Designing a minibinder against yeast RPR2

How can a small protein cover a surface where greasy side chains lie among positive charges, polar amides and exposed backbone? That is the problem posed by this site on ribonuclease P protein subunit RPR2 from Saccharomyces cerevisiae. All structures and binding effects here are computed, not measured, and may be mistaken.

Target sequence: MGKKAHGGKMKPEIDENGTLLVPPPRTIANQDHFHRLNYLYQISAYQTRARQKARTDAHTPLARNYIKSMDLISKKTKTSLLPTIKRTICKKCHRLLWTPKKLEITSDGALSVMCGCGTVKRFNIGADPNYRTYSEREGNLLNS

Starting binder, 85 residues: QSKAERFLESLMGLGSGGYINKFPNSKYYSLDILRADLTNILFIYAYFASEEEKENILKIAEEIIKLLSPKQRKKREEILKELKQ

Predicted complex (target, then binder):
């Protein structure tokens, strides 16, 4: 029972861009599906970016099928996607949400993002000043 | 190659391979990190936006940036200024 194995239980590494770096587990038997998930996201992102720069505005069926496949493989293999990645995807139409139809901060302090398909994603950015994530609760005691 | 463009391409996963997987323990995902992630996403929105929508998107991003810790805020204030140009 190695005490240094806590490094294997994940300490967050955050790059200069604020992105959480999540390496693959050292000893997973299904490392190939992690690579496949990354590939599907990246190829969809490549096609979506190219079409947005060309002002075609069409999210192609192909780009959406890559994201749909990624989501299905993630569920089948029980490999969860990072929250950062999930926030960029519409779970209904499988678009990369790089051009939302509507965007606002609601009166209760949430960020509301509407996909072109009409689906709304909502993110709580601090409506409760006493709210702390699970990690923050261990660092500083706040009464509950 | 502007600083903003390199930042955005990294966020979109076009610059280097990363792994898409769940945190083993969700307690490492702070509210500060959530706010930073949303700001990054808003920068992507602004990059592709029409001129009419870009100003509104960046105003929203600026409001969220004010909530960030100093460590997360500095980089994003630099990107915000470049995108406003």
């Amino acid at each position: 029972m190695g005490k240094k194995a806590h490094g294997g239980k994940m300490k967050p590494e955050i790059d200069e861009n604020g992105t959480l770096l999540v390496p693959p587990p050292r000893t997973i038997a299904n490392q190939d599906h992690f690579h496949r998930l990354n590939y599907l996201y990246q190829i969809s992102a490549y096609q979506t970016r190219a079409r947005q720069k060309a002002r075609t505005d069409a999210h192609t069926p192909l780009a959406r099928n890559y994201i749909k496949s990624m989501d299905l493989i993630s569920k089948k293999t029980k490999t969860s996607l990072l929250p950062t990645i999930k926030r960029t995807i519409c779970k209904k139409c499988h678009r990369l949400l790089w051009t939302p139809k509507k965007l606002e901060i609601t009166s209760d302090g949430a960020l509301s993002v509407m996909c072109g398909c009409g689906t709304v994603k909502r993110f709580n950015i601090g409506a409760d000043p006493n709210y702390r994530t699970y990690s923050e609760r261990e660092g500083n005691l706040l009464n509950s | 190659q502007s600083k903003a463009e390199r930042f955005l391409e990294s966020l979109m996963g076009l610059g280097s391979g990363g792994y898409i997987n769940k945190f083993p323990n969700s307690k490492y995902y702070s509210l500060d990190i959530l706010r930073a992630d949303l700001t990054n996403i808003l920068f992507i929105y602004a990059y592709f936006a029409s001129e009419e929508e870009k100003e509104n998107i960046l105003k929203i991003a600026e409001e969220i940036i004010k909530l960030l810790s100093p460590k997360q805020r500095k980089k994003r204030e630099e990107i915000l200024k470049e995108l406003k140009q």

Each round makes three substitutions in the best binder so far, called the parent, so an outcome belongs to the whole set.

Round 1. Does M12W/N21G/L31V leave binding unchanged?

Result: Yes, predicted binding is about the same. Binder Trp12 keeps methionine's contact with target Trp98 and trades Arg49 for Tyr41, Ala45 and Thr88. The binder's smaller Gly21 and Val31 only graze the target, so gains and losses may cancel. The parent stays.

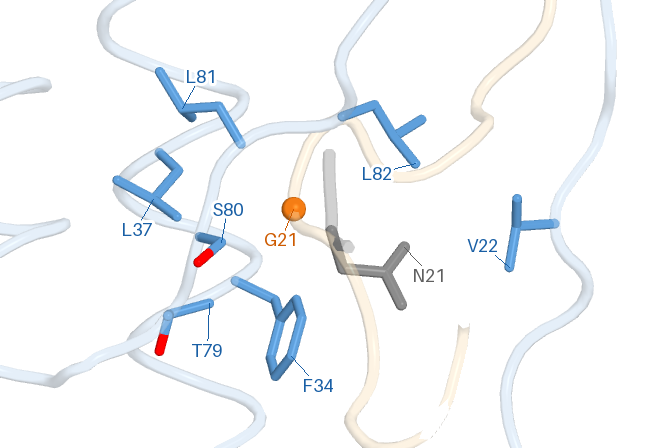
N21G near target Val22, Phe34 and Leu37, with the old side chain gray, the new residue orange and target residues blue. Only one of the repeated predictions is pictured each time, with dashes for its possible hydrogen bonds; some don't hold up in repeat predictions, and the text doesn't count them.

Round 2. Can I order I20W/F23A/R76N without worrying about losing binding?

Result: Yes, binding is expected to hold steady, though the parent is retained. Binder residue 20 moves from target Tyr41 and Ile85 to Val22, Pro24 and Pro25, while binder Ala23 and Asn76 give up contacts. New packing elsewhere in the shifted pose may compensate.

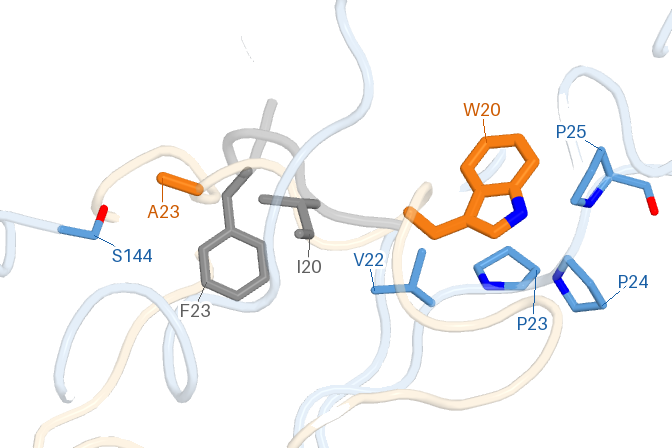
I20W/F23A near target Val22, Pro24 and Pro25, with the old binder overlaid on the new pose.

Round 3. How does I41D/A49Y/E63W bind compared with the parent?

Result: It is predicted to bind much as the parent does, and is not kept. Binder Asp41 replaces packing against target Arg87 and Thr88 with a salt bridge to Arg87. Binder Tyr49 reaches target Pro100, and binder Trp63 extends to target Ile125 and Tyr131, but the salt bridge to target Arg49 disappears.

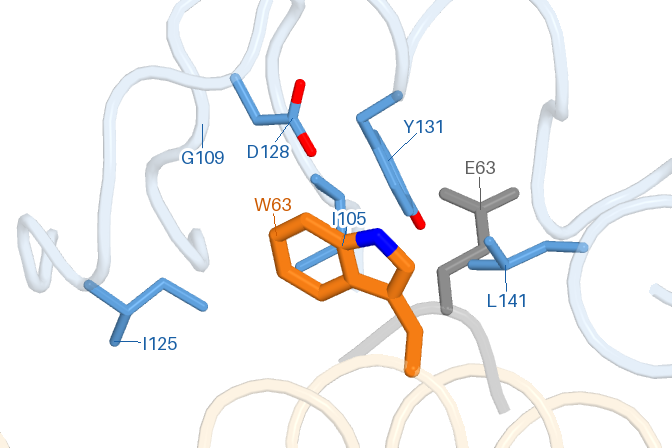
E63W beside target Ile105, Ile125 and Tyr131.

Round 4. In which direction does L31P/R35K/Q72F push binding?

Result: Nowhere much in the prediction, so the parent stays. Binder Pro31, lacking a backbone NH, loses the hydrogen bond to target Glu136, and binder Lys35 loses arginine's bond to target Ile125. Binder Phe72 may compensate by resting against target Ile14 and Glu16.

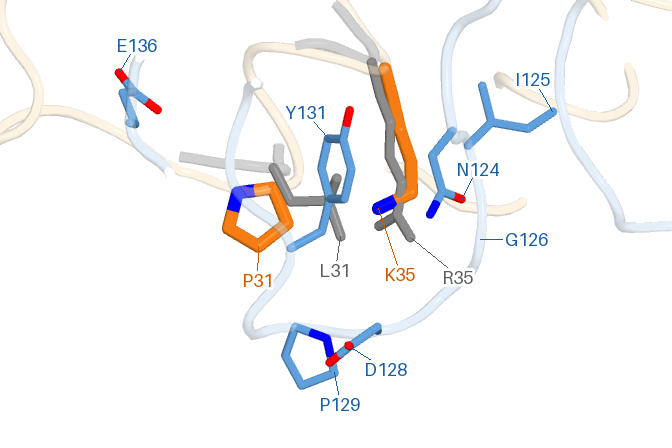
L31P/R35K near target Ile125, Pro129 and Glu136.

Round 5. Is binding better after G13Q/I20T/L38F, or not?

Result: It is not; predicted binding is far worse, and the set is dropped. Binder Gln13 loses glycine's backbone hydrogen bond to target Gln42, and binder Thr20 leaves target Tyr41 and Ile85. Binder Phe38 keeps target Phe123 but exchanges Leu111 for Arg87, Asn124 and Ile125, its bulk perhaps displacing the second helix.

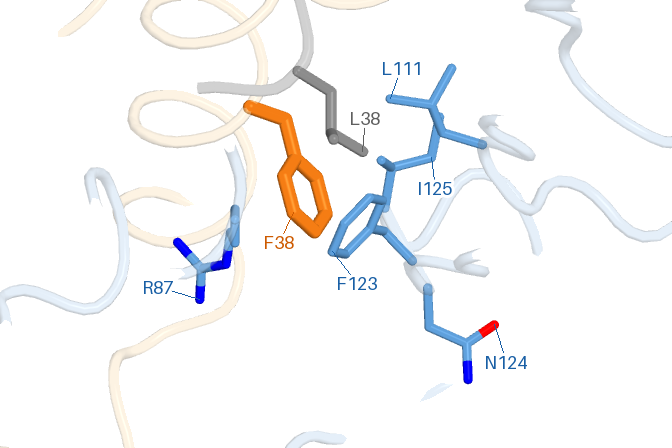
L38F among target Arg87, Leu111 and Phe123.

Round 6. Is binding impaired by I20M/K27L/L34Y?

Result: Yes, modelled binding is impaired, and the parent stands. Binder Met20 keeps target Tyr41 and Ile85 but releases Asn38 and Leu81. Binder Leu27 and Tyr34 add hydrogen bonds to target Ser135 and Asn124, respectively, so the contacts do not clearly explain the decline.

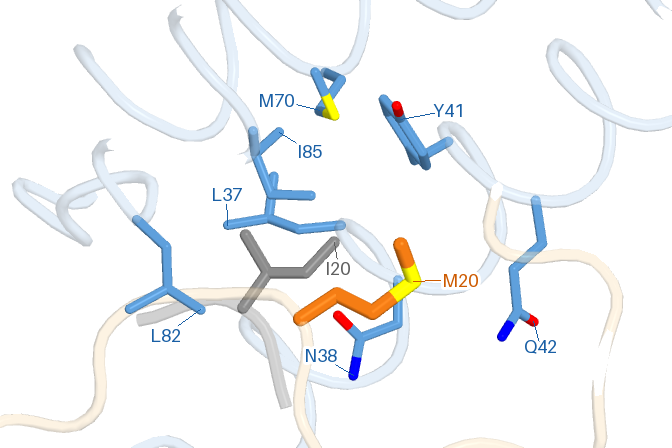
I20M near target Asn38, Tyr41 and Ile85.

Round 7. Does L14Q/Y19I/S30T leave binding unchanged?

Result: No, predicted binding goes down, and the set is discarded. Binder Leu14 lies against target Tyr46 and Arg49, whereas polar glutamine moves to target Thr19 and Leu82. Binder Ile19 loses target His35, and binder Thr30 makes no lasting contact. Losing the Arg49 salt bridge on the target may contribute.

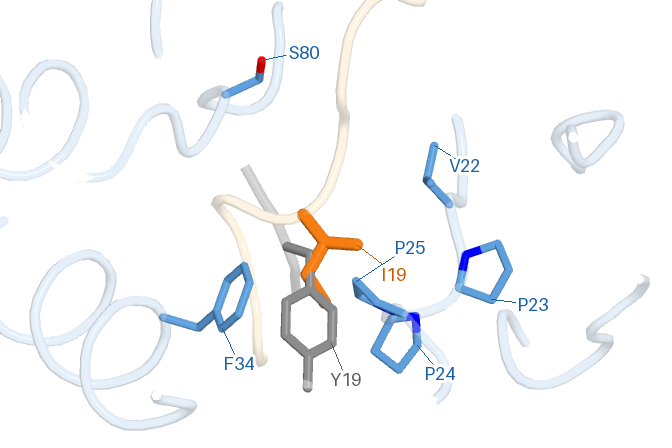
Y19I near target Val22, Pro24 and Phe34, with the old binder overlaid on the new pose.

Round 8. Can I order M12L/P24G/L31Y without risking binding?

Result: No, binding is expected to drop, so the parent remains. Binder Tyr31 hydrogen-bonds to target Tyr131 and Arg137, while binder Gly24 contributes little contact. However, binder Leu12 and Glu9 both let go of target Arg49, which may outweigh the gain.

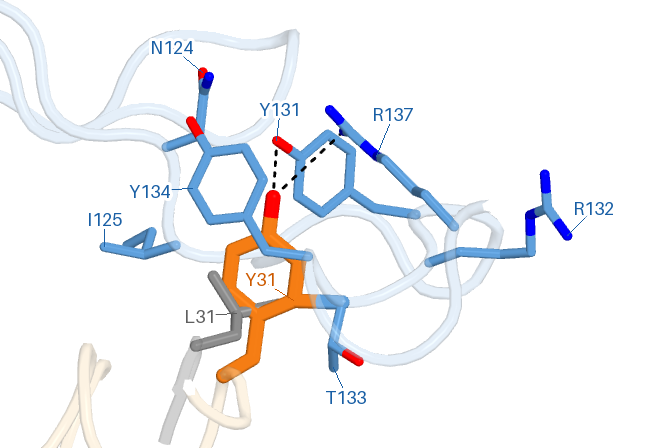
L31Y among target Ile125, Tyr131 and Arg137.

Round 9. How does D32R/N40Y/K75Y bind compared with the parent?

Result: It is predicted to bind far more weakly, and is rejected. In the parent, binder Asn40 and Lys75 hydrogen-bond to target Asn17, and the lysine pairs with target Glu16. The variant replaces both and reverses a charge, but cannot be placed reliably, leaving the cause uncertain.

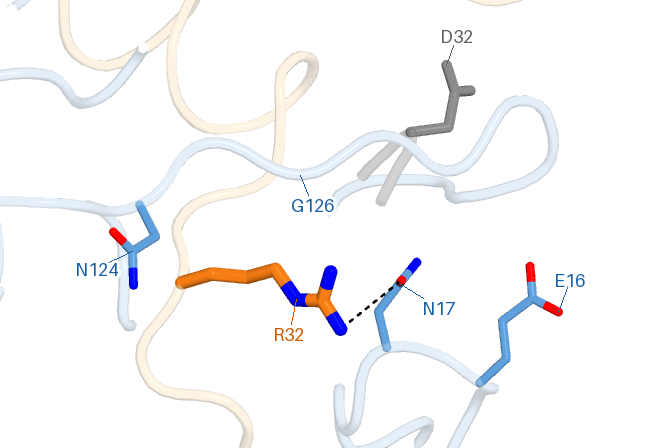
D32R with target Glu16, Asn17 and Asn124, the old binder overlaid on the new pose.

Round 10. In which direction does S10N/K22Y/Y45M push binding?

Result: Upward in the prediction, making this the new parent. Binder Met45 gives up tyrosine's hydrogen bond to target Leu97 but keeps Trp98, Pro100, Leu103 and Val113, a nonpolar patch that plausibly suits a flexible, greasy chain. Binder Tyr22 trades target Ser80 for packing and a hydrogen bond with His35. Binder Asn10 remains peripheral.

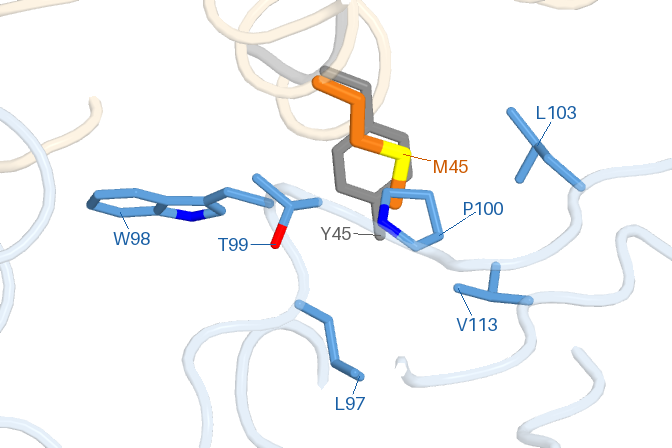
Y45M among target Trp98, Pro100, Leu103 and Val113.

Round 11. Is binding better after Y19L/I20E/F48L, or not?

Result: Slightly better, as modelled, and the set is carried forward. Binder Leu19 meets target Tyr41 and bonds through its backbone to Asn38, while binder Glu20 releases target Ile85. Binder Leu48 keeps target Trp98 and adds backbone hydrogen bonds to Gln52 and Arg55. The leucines may let the backbone settle closer.

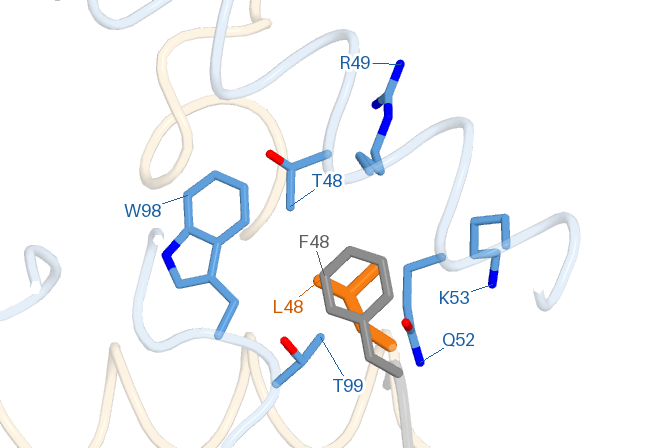
F48L beside target Gln52, Lys53 and Trp98.

Round 12. Is binding impaired by Y22W/L31V/L38F?

Result: Yes, predicted binding is severely impaired, and the parent stays. Binder Trp22 spreads over target Ile28, Phe34 and His35, and binder Val31 leaves target Ile125. Binder Phe38 adds target Arg87 and Ile125, while neighbouring binder Asp37 stops packing against target Thr84. L38F also accompanies round 5's large decline, making it a suspect.

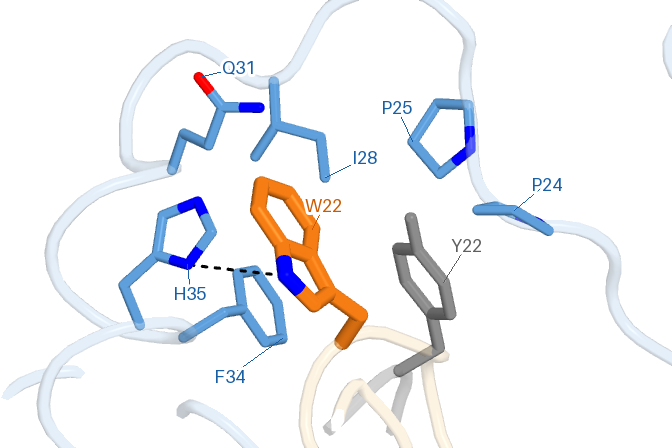
Y22W beside target Ile28, Phe34 and His35.

Round 13. Does L42A/M45R/R76H leave binding unchanged?

Result: No, computed binding slips slightly, and the set is dropped. Binder Ala42 no longer reaches target Leu103, and binder His76 loses the bond to target Asn17. Binder Arg45 preserves methionine's packing and bonds to the backbone of target Leu97, though its charge may be costly in nonpolar surroundings.

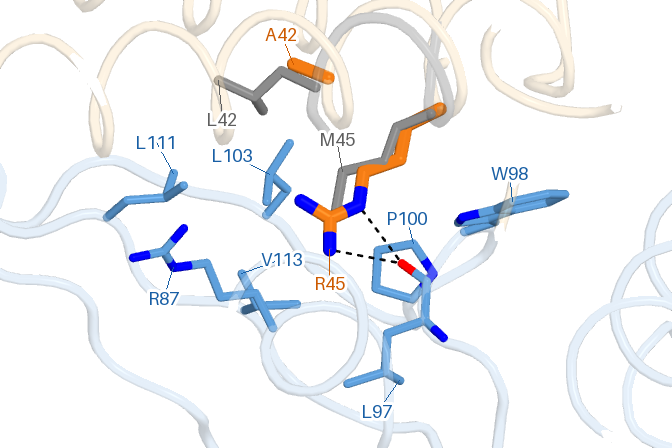
L42A/M45R near target Leu97, Trp98 and Leu103.

Round 14. Can I order I33A/R35K/Q72F without worrying about losing binding?

Result: No, binding is predicted to fall, so the parent stands. Binder Ala33 and Phe72 gain packing around target Gly18, but binder Lys35 loses arginine's bonds to the backbone of target Ile125 and Gly126. Since round 4 tolerates R35K/Q72F, context probably matters.

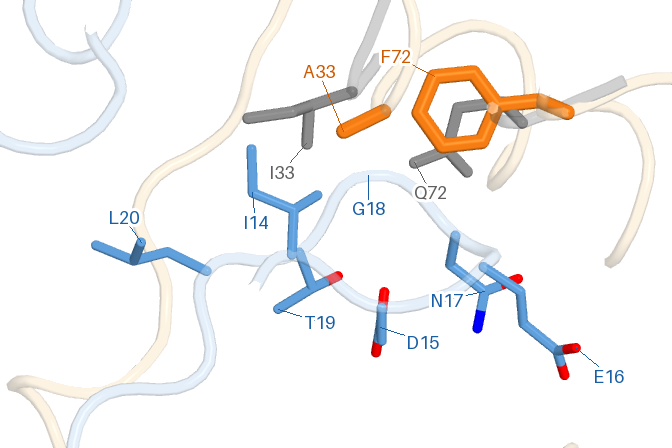
I33A/Q72F near target Glu16, Asn17 and Gly18.

Round 15. How does L19N/Y29Q/R35Y bind compared with the parent?

Result: About equally in the prediction, so it is not adopted. Binder Asn19 trades target Tyr41 for His35, and binder Gln29 gains a hydrogen bond to target Arg87. Binder Tyr35 preserves the bond to target Ile125, suggesting that another donor can stand in for arginine.

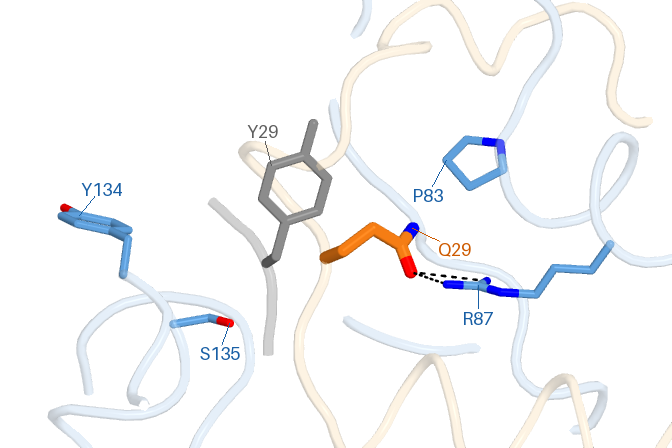
Y29Q beside target Pro83 and Arg87.

Round 16. In which direction does F23Y/I33D/L34Y push binding?

Result: Slightly upward, as computed, and this becomes the parent. Binder Tyr23 moves from target Phe34 to Pro24, Pro25 and Ile28, where proline rings may suit its aromatic face. Binder Tyr34 lies against target Arg87 as leucine does, and binder Asp33 replaces a scarcely engaged isoleucine without making steady contact.

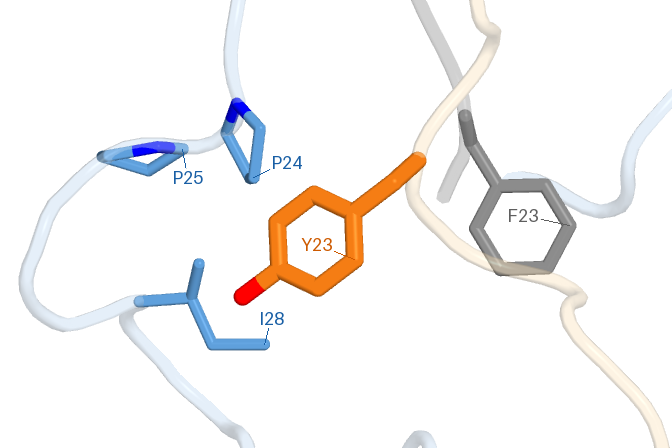
F23Y near target Pro24, Pro25 and Ile28, with the old binder overlaid on the new pose.

Round 17. Is binding better after E9R/Y22N/Y47W, or not?

Result: It is not; modelled binding is worse, and the parent stays. Binder Arg9 replaces a salt bridge to target Arg49 with a probably repulsive pairing of like charges. Binder Asn22 abandons target Ile28 and Phe34 for Asn38, and binder Trp47 moves from target Lys53 to Arg49.

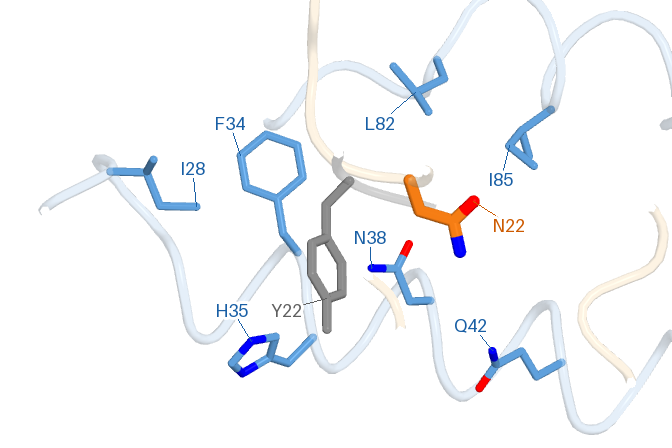
Y22N near target Ile28, Phe34 and Asn38.

Round 18. Is binding impaired by N21I/S26W/D37S?

Result: No, predicted binding is preserved, though the set is not kept. Binder Ile21 loses hydrogen bonds to target Asn38 and Leu82, and binder Ser37 turns the salt bridge with target Arg87 into a hydrogen bond. Binder Trp26 may compensate by covering target Ser80, Pro83 and Tyr134.

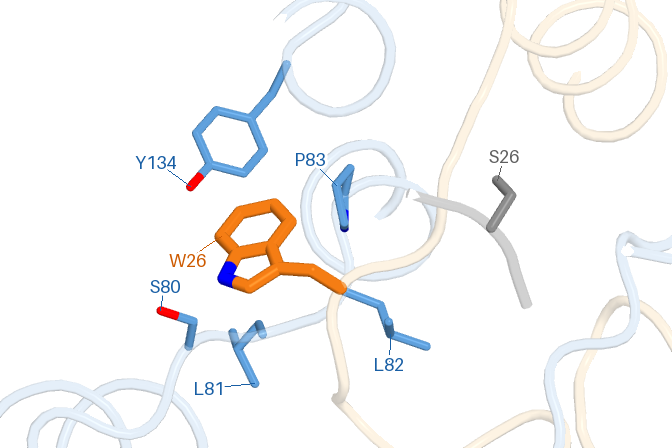
S26W near target Ser80, Pro83 and Tyr134, with the old binder overlaid on the new pose.

The best design comes from round 16 and carries S10N/Y19L/I20E/K22Y/F23Y/I33D/L34Y/Y45M/F48L. It is predicted to bind far better than the start, with a confidently modelled interface.

Final sequence: QSKAERFLENLMGLGSGGLENYYPNSKYYSLDDYRADLTNILFIMAYLASEEEKENILKIAEEIIKLLSPKQRKKREEILKELKQ

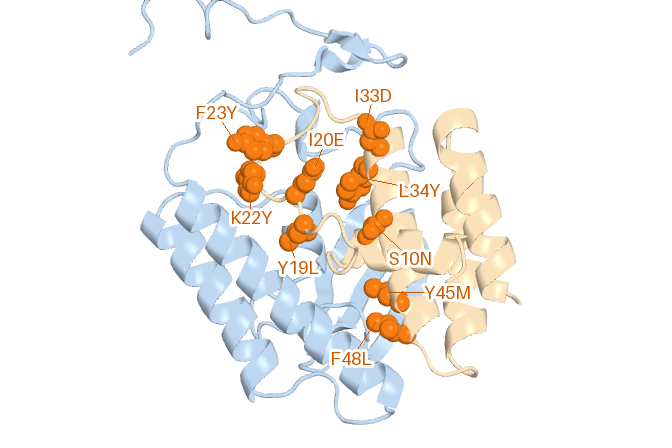
The final complex, with the target pale blue, the binder pale orange and side chains that differ from the start as orange spheres.

What does this target want from a binder? The predictions favor a nonpolar face on the second helix: binder Leu38 against target Phe123, and binder Leu42, Ile44, Met45 and Leu48 over the patch around target Trp98 and Leu103. Binder Ile57, Ile60 and Ile64 extend that face. Acidic binder Glu9 and Asp37 pair with target Arg49 and Arg87, respectively, although neither salt bridge appears indispensable.

In the binder's long loop, the favored design uses the backbones of Gly13 and Leu19 to bond with target Gln42 and Asn38. Binder Leu14 supplies nonpolar packing near target Tyr46, and aromatic binder Tyr22 and Tyr23 cover the surface around target Ile28.

No substitution is tested alone, so the cautions are inferences. The predictions argue against phenylalanine at binder position 38, a positive charge at 9, a polar residue at 14 and the combination D32R/N40Y/K75Y. They also suggest that a larger side chain offers little when its new contacts come at the expense of established ones.